# Side-chain requirements for a minibinder to an HNH nuclease domain-containing protein

The target was an HNH nuclease domain-containing protein from Micrococcaceae, and the sequence used may represent a single domain of it.

Target sequence: MTPAPEDRFWSKVIKGPRPDDCWLWGAAVSDDGYGRFTLNADGRTQAVRPHRFAFHLVHGVPMESFGALMHRCDVPICVRVTAGTDTHLDPGTNRENMADRLVKGRDANGSMFRWRGFSRALFADRSRLLRDEVRVHGWDREERIRALISGADPEAPTLF

The site lay toward the target's C terminus and comprised helical segments around L122–D132 and E143–L148, neighbouring loops, and the tail ending at F160. The binder had 82 residues and engaged this surface through two helices.

Starting design: SKEAKKIREEQARKLLTIAVDVSIIQNRLMKILKELQEKGLDKELQKEIIESLKISKKILKEIWKIIDMLYKINAIEEALEQ

Structure prediction before any mutation:
Amino acid sequence: MTPAPEDRFWSKVIKGPRPDDCWLWGAAVSDDGYGRFTLNADGRTQAVRPHRFAFHLVHGVPMESFGALMHRCDVPICVRVTAGTDTHLDPGTNRENMADRLVKGRDANGSMFRWRGFSRALFADRSRLLRDEVRVHGWDREERIRALISGADPEAPTLF
Amino acid sequence: SKEAKKIREEQARKLLTIAVDVSIIQNRLMKILKELQEKGLDKELQKEIIESLKISKKILKEIWKIIDMLYKINAIEEALEQ
Repeated sequence: MTPAPEDRFWSKVIKGPRPDDCWLWGAAVSDDGYGRFTLNADGRTQAVRPHRFAFHLVHGVPMESFGALMHRCDVPICVRVTAGTDTHLDPGTNRENMADRLVKGRDANGSMFRWRGFSRALFADRSRLLRDEVRVHGWDREERIRALISGADPEAPTLF
Repeated sequence: SKEAKKIREEQARKLLTIAVDVSIIQNRLMKILKELQEKGLDKELQKEIIESLKISKKILKEIWKIIDMLYKINAIEEALEQ
């Protein structure tokens, strides 16, 4: 008996142990740092974003019926979609997230575009390191996972 | 070249791993500092931890600069290849 696509999908997800932890995609990661999940239907192969597939499953809506999803956690391979307020994925607007980042993200050089332009490649490498970590060790090394999430962000909180 | 780009990518990933290690150390020091401050204990040790955290922040800033430079060089090379 062939496993249902939703069962196969969730088998590739490694959920963190705390109530608001990310649910990390443990399989293929694309060059842009987002995950890739392959569907096989009618002899054809179709690739989808894991976080979009999770939204489809949880809310019972076709993937073409909703627009861009924004990660509250800023972790591209997180698939924590829930019906409650503990979800990490919002169908919110890119403009709201962009405005918030502009207010918070000014640095000493005054050039947020420079960091954002290069931070995409950095986020892709972060996604691969996170995926590799959880695939091999799960969340056994939580401190490393949490540091990789926060310490890899160019906007990581300054302590002083 | 292909080899130079690969080397820069390998170095950037290594530096990112080092940044993660420094962040772990920072988090542990912050936890200790918070406990000492809450209990009003060991003010000299508190000062030493604060200075160590300042040093680690400078180290992270330099690591981020190097990572940014490596990605910038790769982006320039990709643009020239177009």

All structures and effects on binding were computed, so they are plausible estimates rather than measurements. Each candidate was built on, and compared with, the best design up to that point, termed the baseline. All substitutions were in the binder.

## Helix 1 opposite target E143

The predicted effect of I24Y was negative. Binder I24 had rested against target E143 and R144, whereas the tyrosine candidate could not be placed reliably on the target. The ring may have been too bulky, but there were no dependable contacts to confirm this.

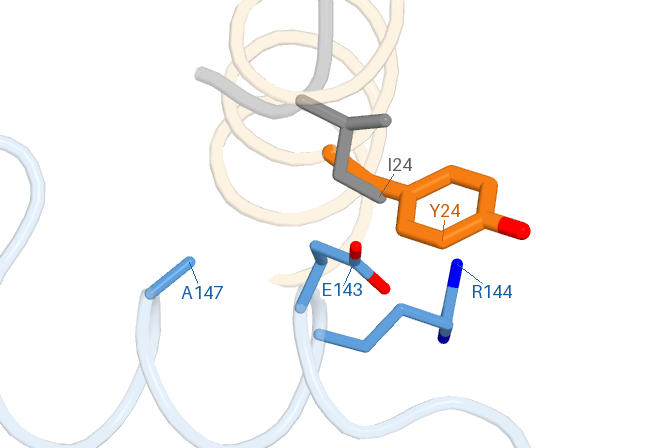
I24Y near target E143, R144 and A147, with the old side chain in gray, the new one in orange and target residues in blue. Only one of the repeated predictions is pictured each time, with dashes for its possible hydrogen bonds; the description keeps to bonds found in a majority of the models.

R28H was neutral in the prediction and was not retained. Histidine stayed against target E143, replacing the arginine's salt bridge with a hydrogen bond, while binder R13 gained a salt bridge to target D132. Either a hydrogen bond sufficed here or gains elsewhere compensated.

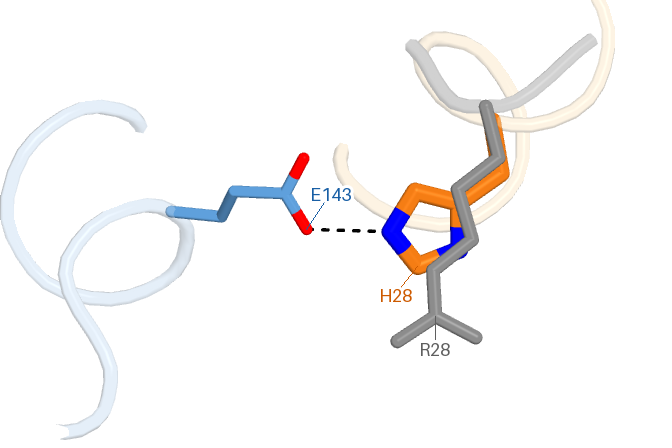
R28H beside target E143.

## The C-terminal part of helix 2

W64F had a positive predicted effect and entered the baseline. The tryptophan had lain against target G151 and A152, but the phenylalanine met target L122 in a shifted pose. The smaller ring may have let the binder settle more favourably, despite losing some contact with the target's tail.

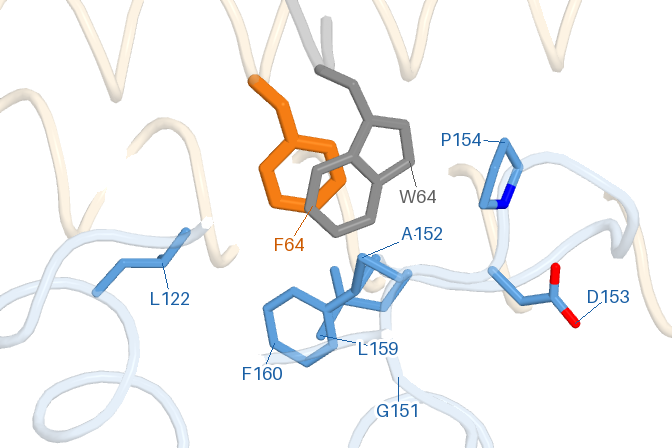
W64F with surrounding target residues, including L122, G151 and A152.

For Y71Q, the predicted effect was negative. Tyrosine had contacted target A121 and hydrogen-bonded to target D125. Glutamine bonded to target S119 instead, and binder F64 lost its contact with target L122. A ring bearing a hydroxyl probably suited this mixed nonpolar and acidic patch better than a flexible amide.

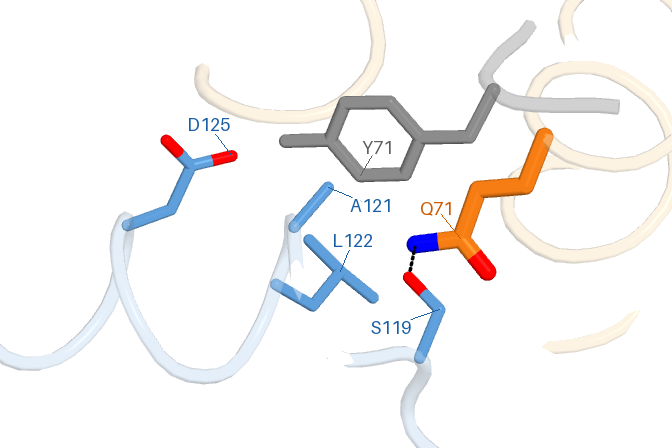
Y71Q among target S119, A121, L122 and D125.

## The middle of the interface

Together, A19I, R28H and L60G had a negative predicted effect. Binder I19 gained contact with target A152, and binder H28 again exchanged the salt bridge to target E143 for a hydrogen bond. Position 60 made no persistent contact before or after. Glycine may have destabilised helix 2, but the contacts did not explain the result, and neither A19I nor L60G was tested alone.

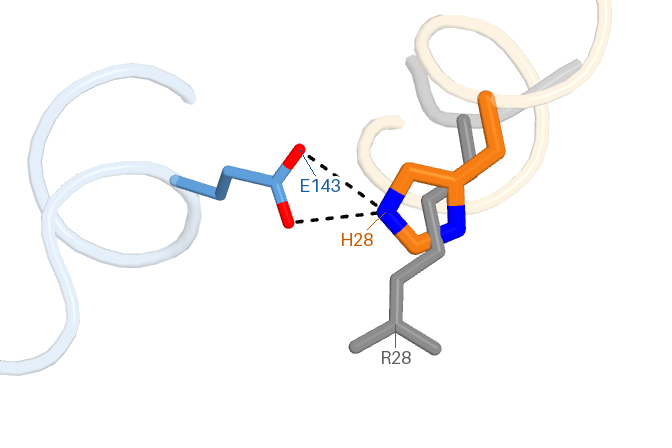
The R28H substitution of this candidate, next to target E143.

The predicted effect of S23E, in helix 1, was strongly positive, and the substitution was carried forward. Serine had only grazed target A147. Glutamate reached target G151 and formed salt bridges with target R114 and R126, suggesting that its length and negative charge satisfied a basic patch beyond the reach of serine.

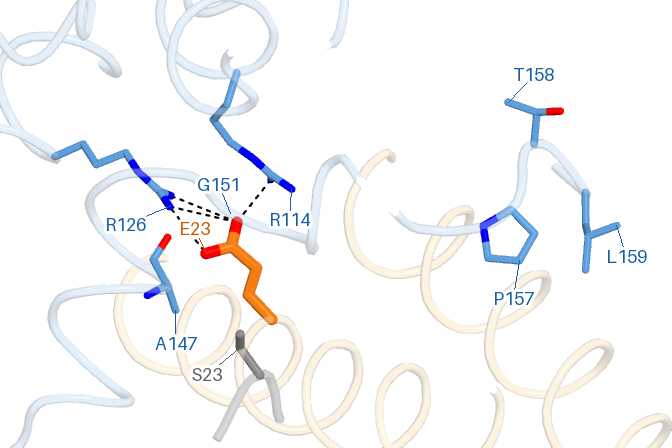
S23E with target residues including R114, R126, A147 and G151.

Q26M, one turn further along, was predicted to be neutral, leaving the baseline unchanged. Methionine turned a marginal contact with target A152 into a fuller one, while binder E23 lost its salt bridge to target R114. These changes may have cancelled, or each may have mattered little.

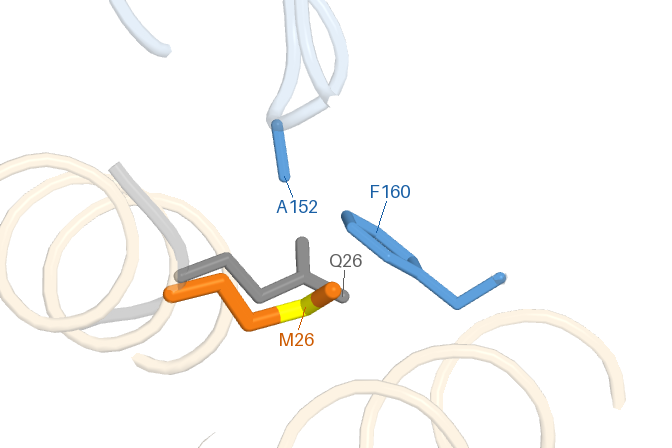
Q26M shown with target A152 and F160.

## The target's loops and their surroundings

A candidate combining T17N, Q26M and K57Y had a positive predicted effect, and all three substitutions joined the baseline. In helix 1, binder N17 lay against target L129 and hydrogen-bonded to target R144, both of which threonine had scarcely reached, and binder M26 again met target A152. In helix 2, binder Y57 gave up the lysine's hydrogen bond to the backbone of target F160 but nestled among target F113, P157 and F160, a natural setting for an aromatic ring. Since Q26M alone had been neutral, the gain probably involved T17N, K57Y or both.

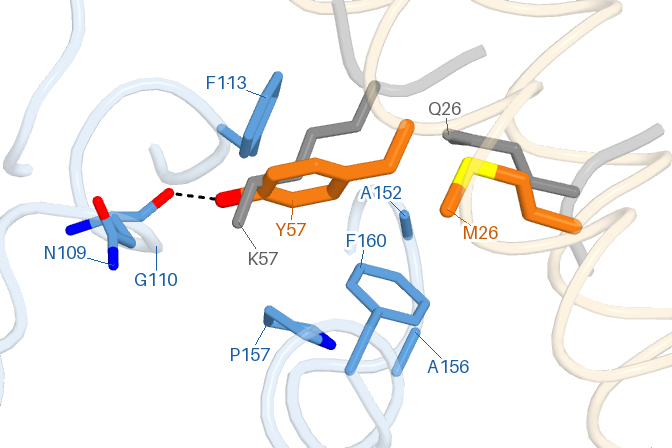
K57Y and Q26M with target residues including F113, A152, P157 and F160.

K61W gave a negative predicted effect. This helix 2 lysine had lain along target M112 and F113, whereas tryptophan touched only the methionine, and binder Y71 lost some contact with target D125. A flexible chain may have followed this loop better than a rigid indole.

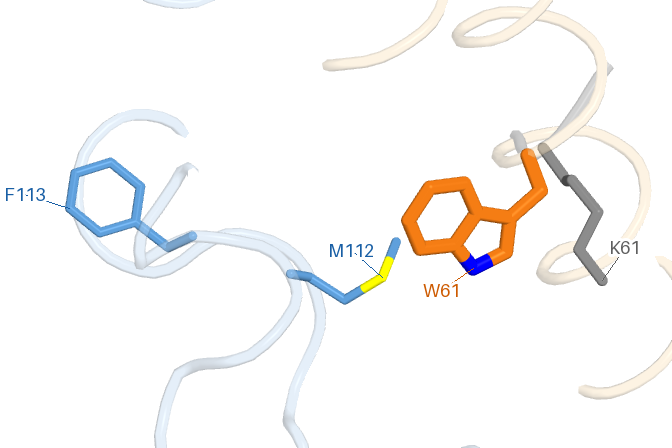
K61W beside target M112 and F113.

With N27S, the prediction was negative. From helix 1, asparagine had hydrogen-bonded to the backbone of target G151 and D153, and serine was apparently too short to do so. Binder M30 also lost contact with target D153, E155 and L159, suggesting that the amide had helped hold the tail in position.

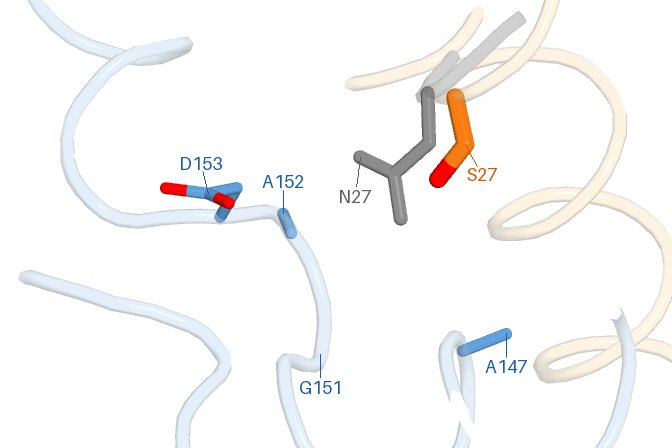
N27S near target A147, G151, A152 and D153.

## Helix 1 against the target's helices

V20Y had a strongly negative predicted effect. Valine had fitted against target R144 and L148. Tyrosine kept the leucine contact but extended toward target R126 and L129, and binder D68 lost its hydrogen bond to target S119. The large ring probably disturbed a close fit between helices, with consequences reaching helix 2.

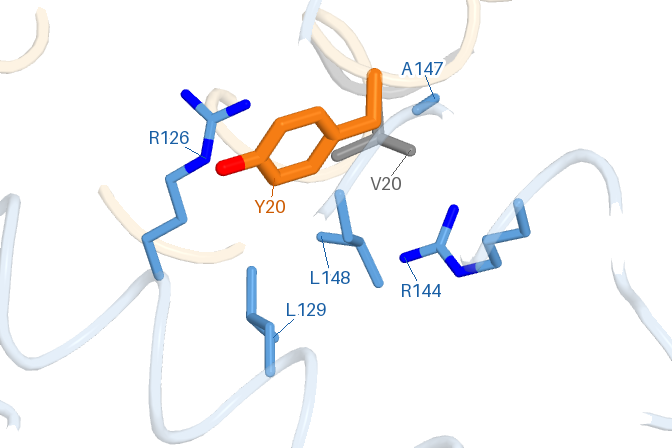
V20Y among target R126, L129, R144, A147 and L148.

The predicted effect of R13A was negligible, and arginine was kept. Alanine gave up a salt bridge with target D132 and contact with target L129, but also removed a positive charge from beside target R128. The lost attraction and relieved repulsion may have roughly balanced.

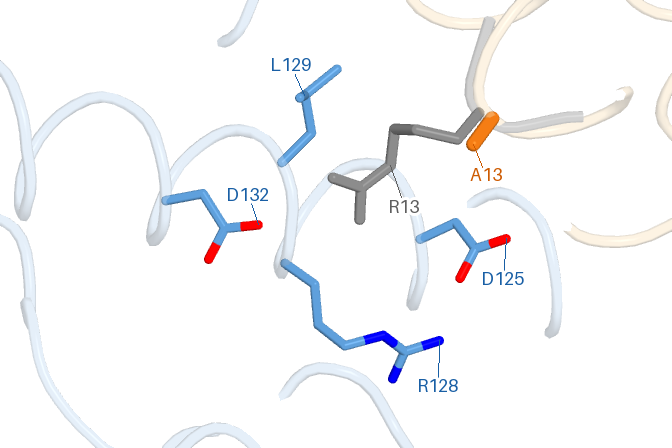
R13A with target D125, R128, L129 and D132.

## The region around target F113 and R126

For L60K, the predicted effect was strongly negative. In this baseline, the helix 2 leucine sat against target F113. Lysine only brushed target G151 and D153, the pose shifted, and the salt bridge between binder E23 and target R126 disappeared. A charge was probably poorly tolerated in this nonpolar position.

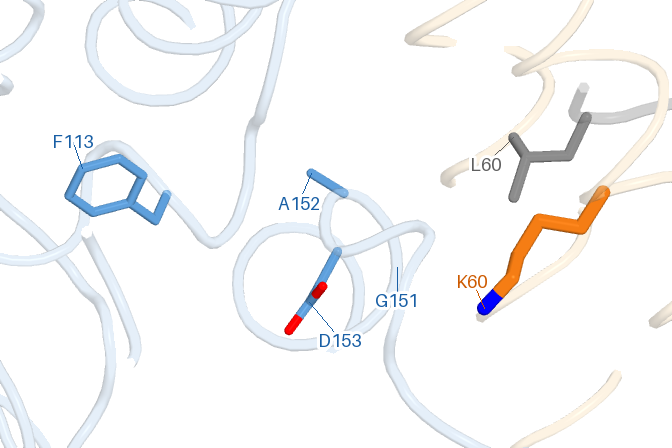
L60K near target F113, G151, A152 and D153.

L16V, in helix 1, produced a large negative effect in the prediction. Leucine had spanned target D125, R126 and L129, while valine contacted target W115 and L129. Binder E23 again lost its salt bridge to target R126. The longer leucine may have helped position that arginine, and β-branched valine is also less favourable in a helix.

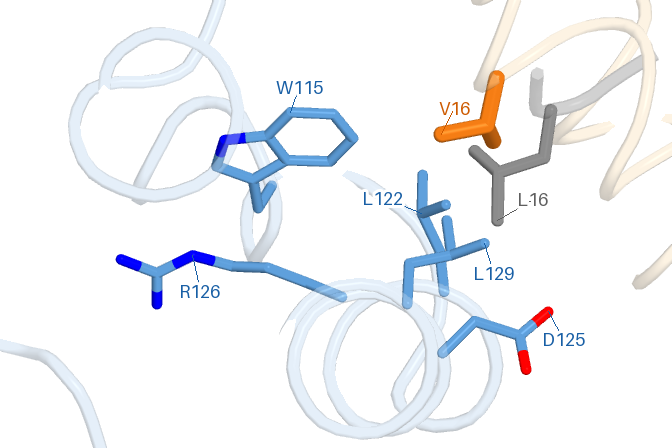
L16V among target W115, L122, D125, R126 and L129.

The prediction for E23V was strongly negative. Valine made nonpolar contacts with target F113, A147 and G151 but could not replace the salt bridge to target R126. With both serine and valine ranking far below glutamate, this charge pair appeared central to the modelled binding.

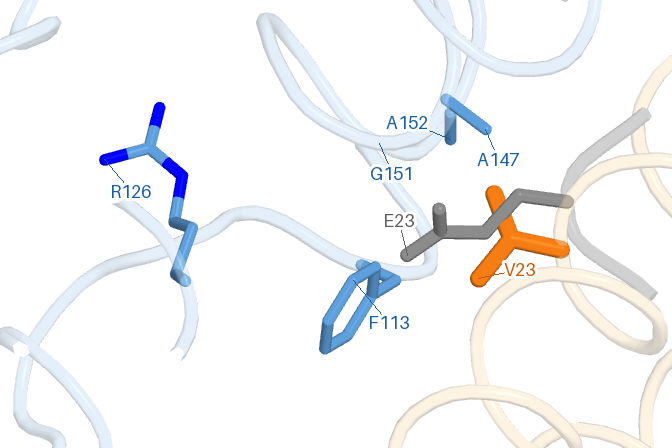
E23V with target F113, R126, A147, G151 and A152.

## The target's C-terminal tail

Y57E had a strongly negative predicted effect. Glutamate kept none of the tyrosine's contacts with target F113, P157 and F160, and binder K34 lost its salt bridges to target D153 and E155. Tyrosine, and to a lesser degree the earlier lysine, offered nonpolar surface to this cluster, whereas a carboxylate probably suited neither the cluster nor the acidic tail.

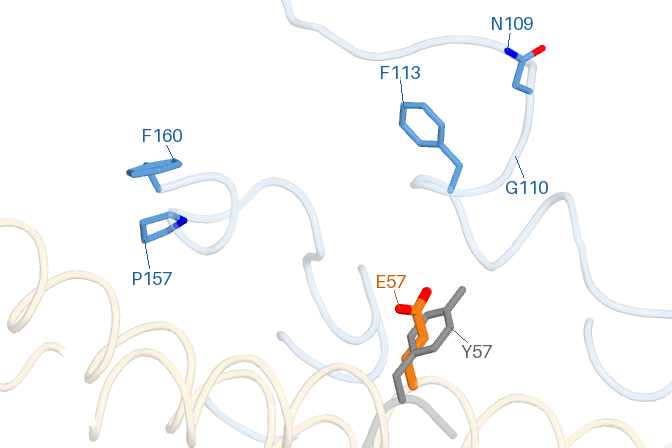
Y57E near target N109, G110, F113, P157 and F160.

The combined predicted effect of E23V, M26I and M30W was negative. Binder V23 lacked the salt bridge to target R126, and binder I26 lost the contact with target A152. Binder W30 kept the methionine's contacts with target A156 and L159 and traded target D153 and E155 for P157. The penalty was milder than for E23V alone, so the other substitutions may have compensated in part, although their contributions could not be separated.

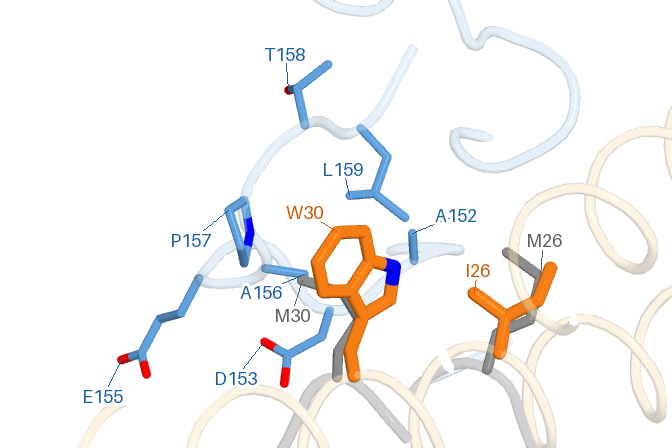
M30W and M26I with target residues including A152, A156, P157 and L159.

## The interface as a whole

The best design carried T17N, S23E, Q26M, K57Y and W64F. It ranked far above the start in predicted binding, and its interface was modelled with confidence.

Final design: SKEAKKIREEQARKLLNIAVDVEIIMNRLMKILKELQEKGLDKELQKEIIESLKISYKILKEIFKIIDMLYKINAIEEALEQ

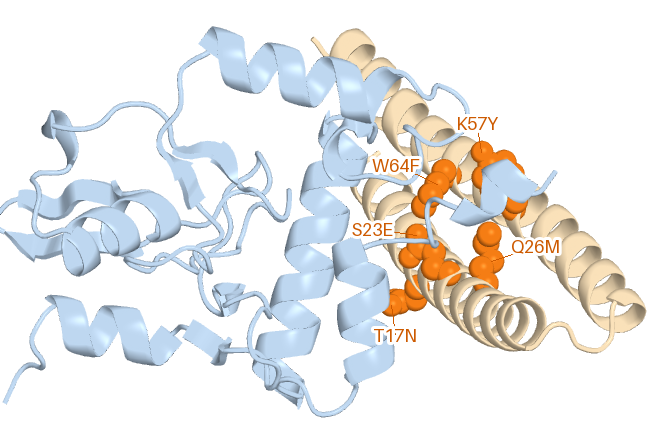
The final complex, with the target in pale blue, the binder in pale orange and side chains that differ from the start as orange spheres.

On binder helix 1, the predictions favoured glutamate at position 23 to pair with target R126, leucine at 16, compact aliphatic residues at 20 and 24, and asparagine at 27 to bond with the target's loop backbone. On helix 2, they favoured tyrosine at 57, leucine at 60 and lysine at 61 around target F113, phenylalanine at 64 against target L122, and tyrosine at 71 beside target D125. Binder positions 13, 26 and 28 tolerated the single substitutions tried.

The predictions disfavoured tyrosine at binder positions 20 and 24, tryptophan at 61 and 64, shorter side chains at 16, 23 and 27, and loss of the ring at 71. They also weighed heavily against glutamate at 57 and lysine at 60, where the target presented a nonpolar surface.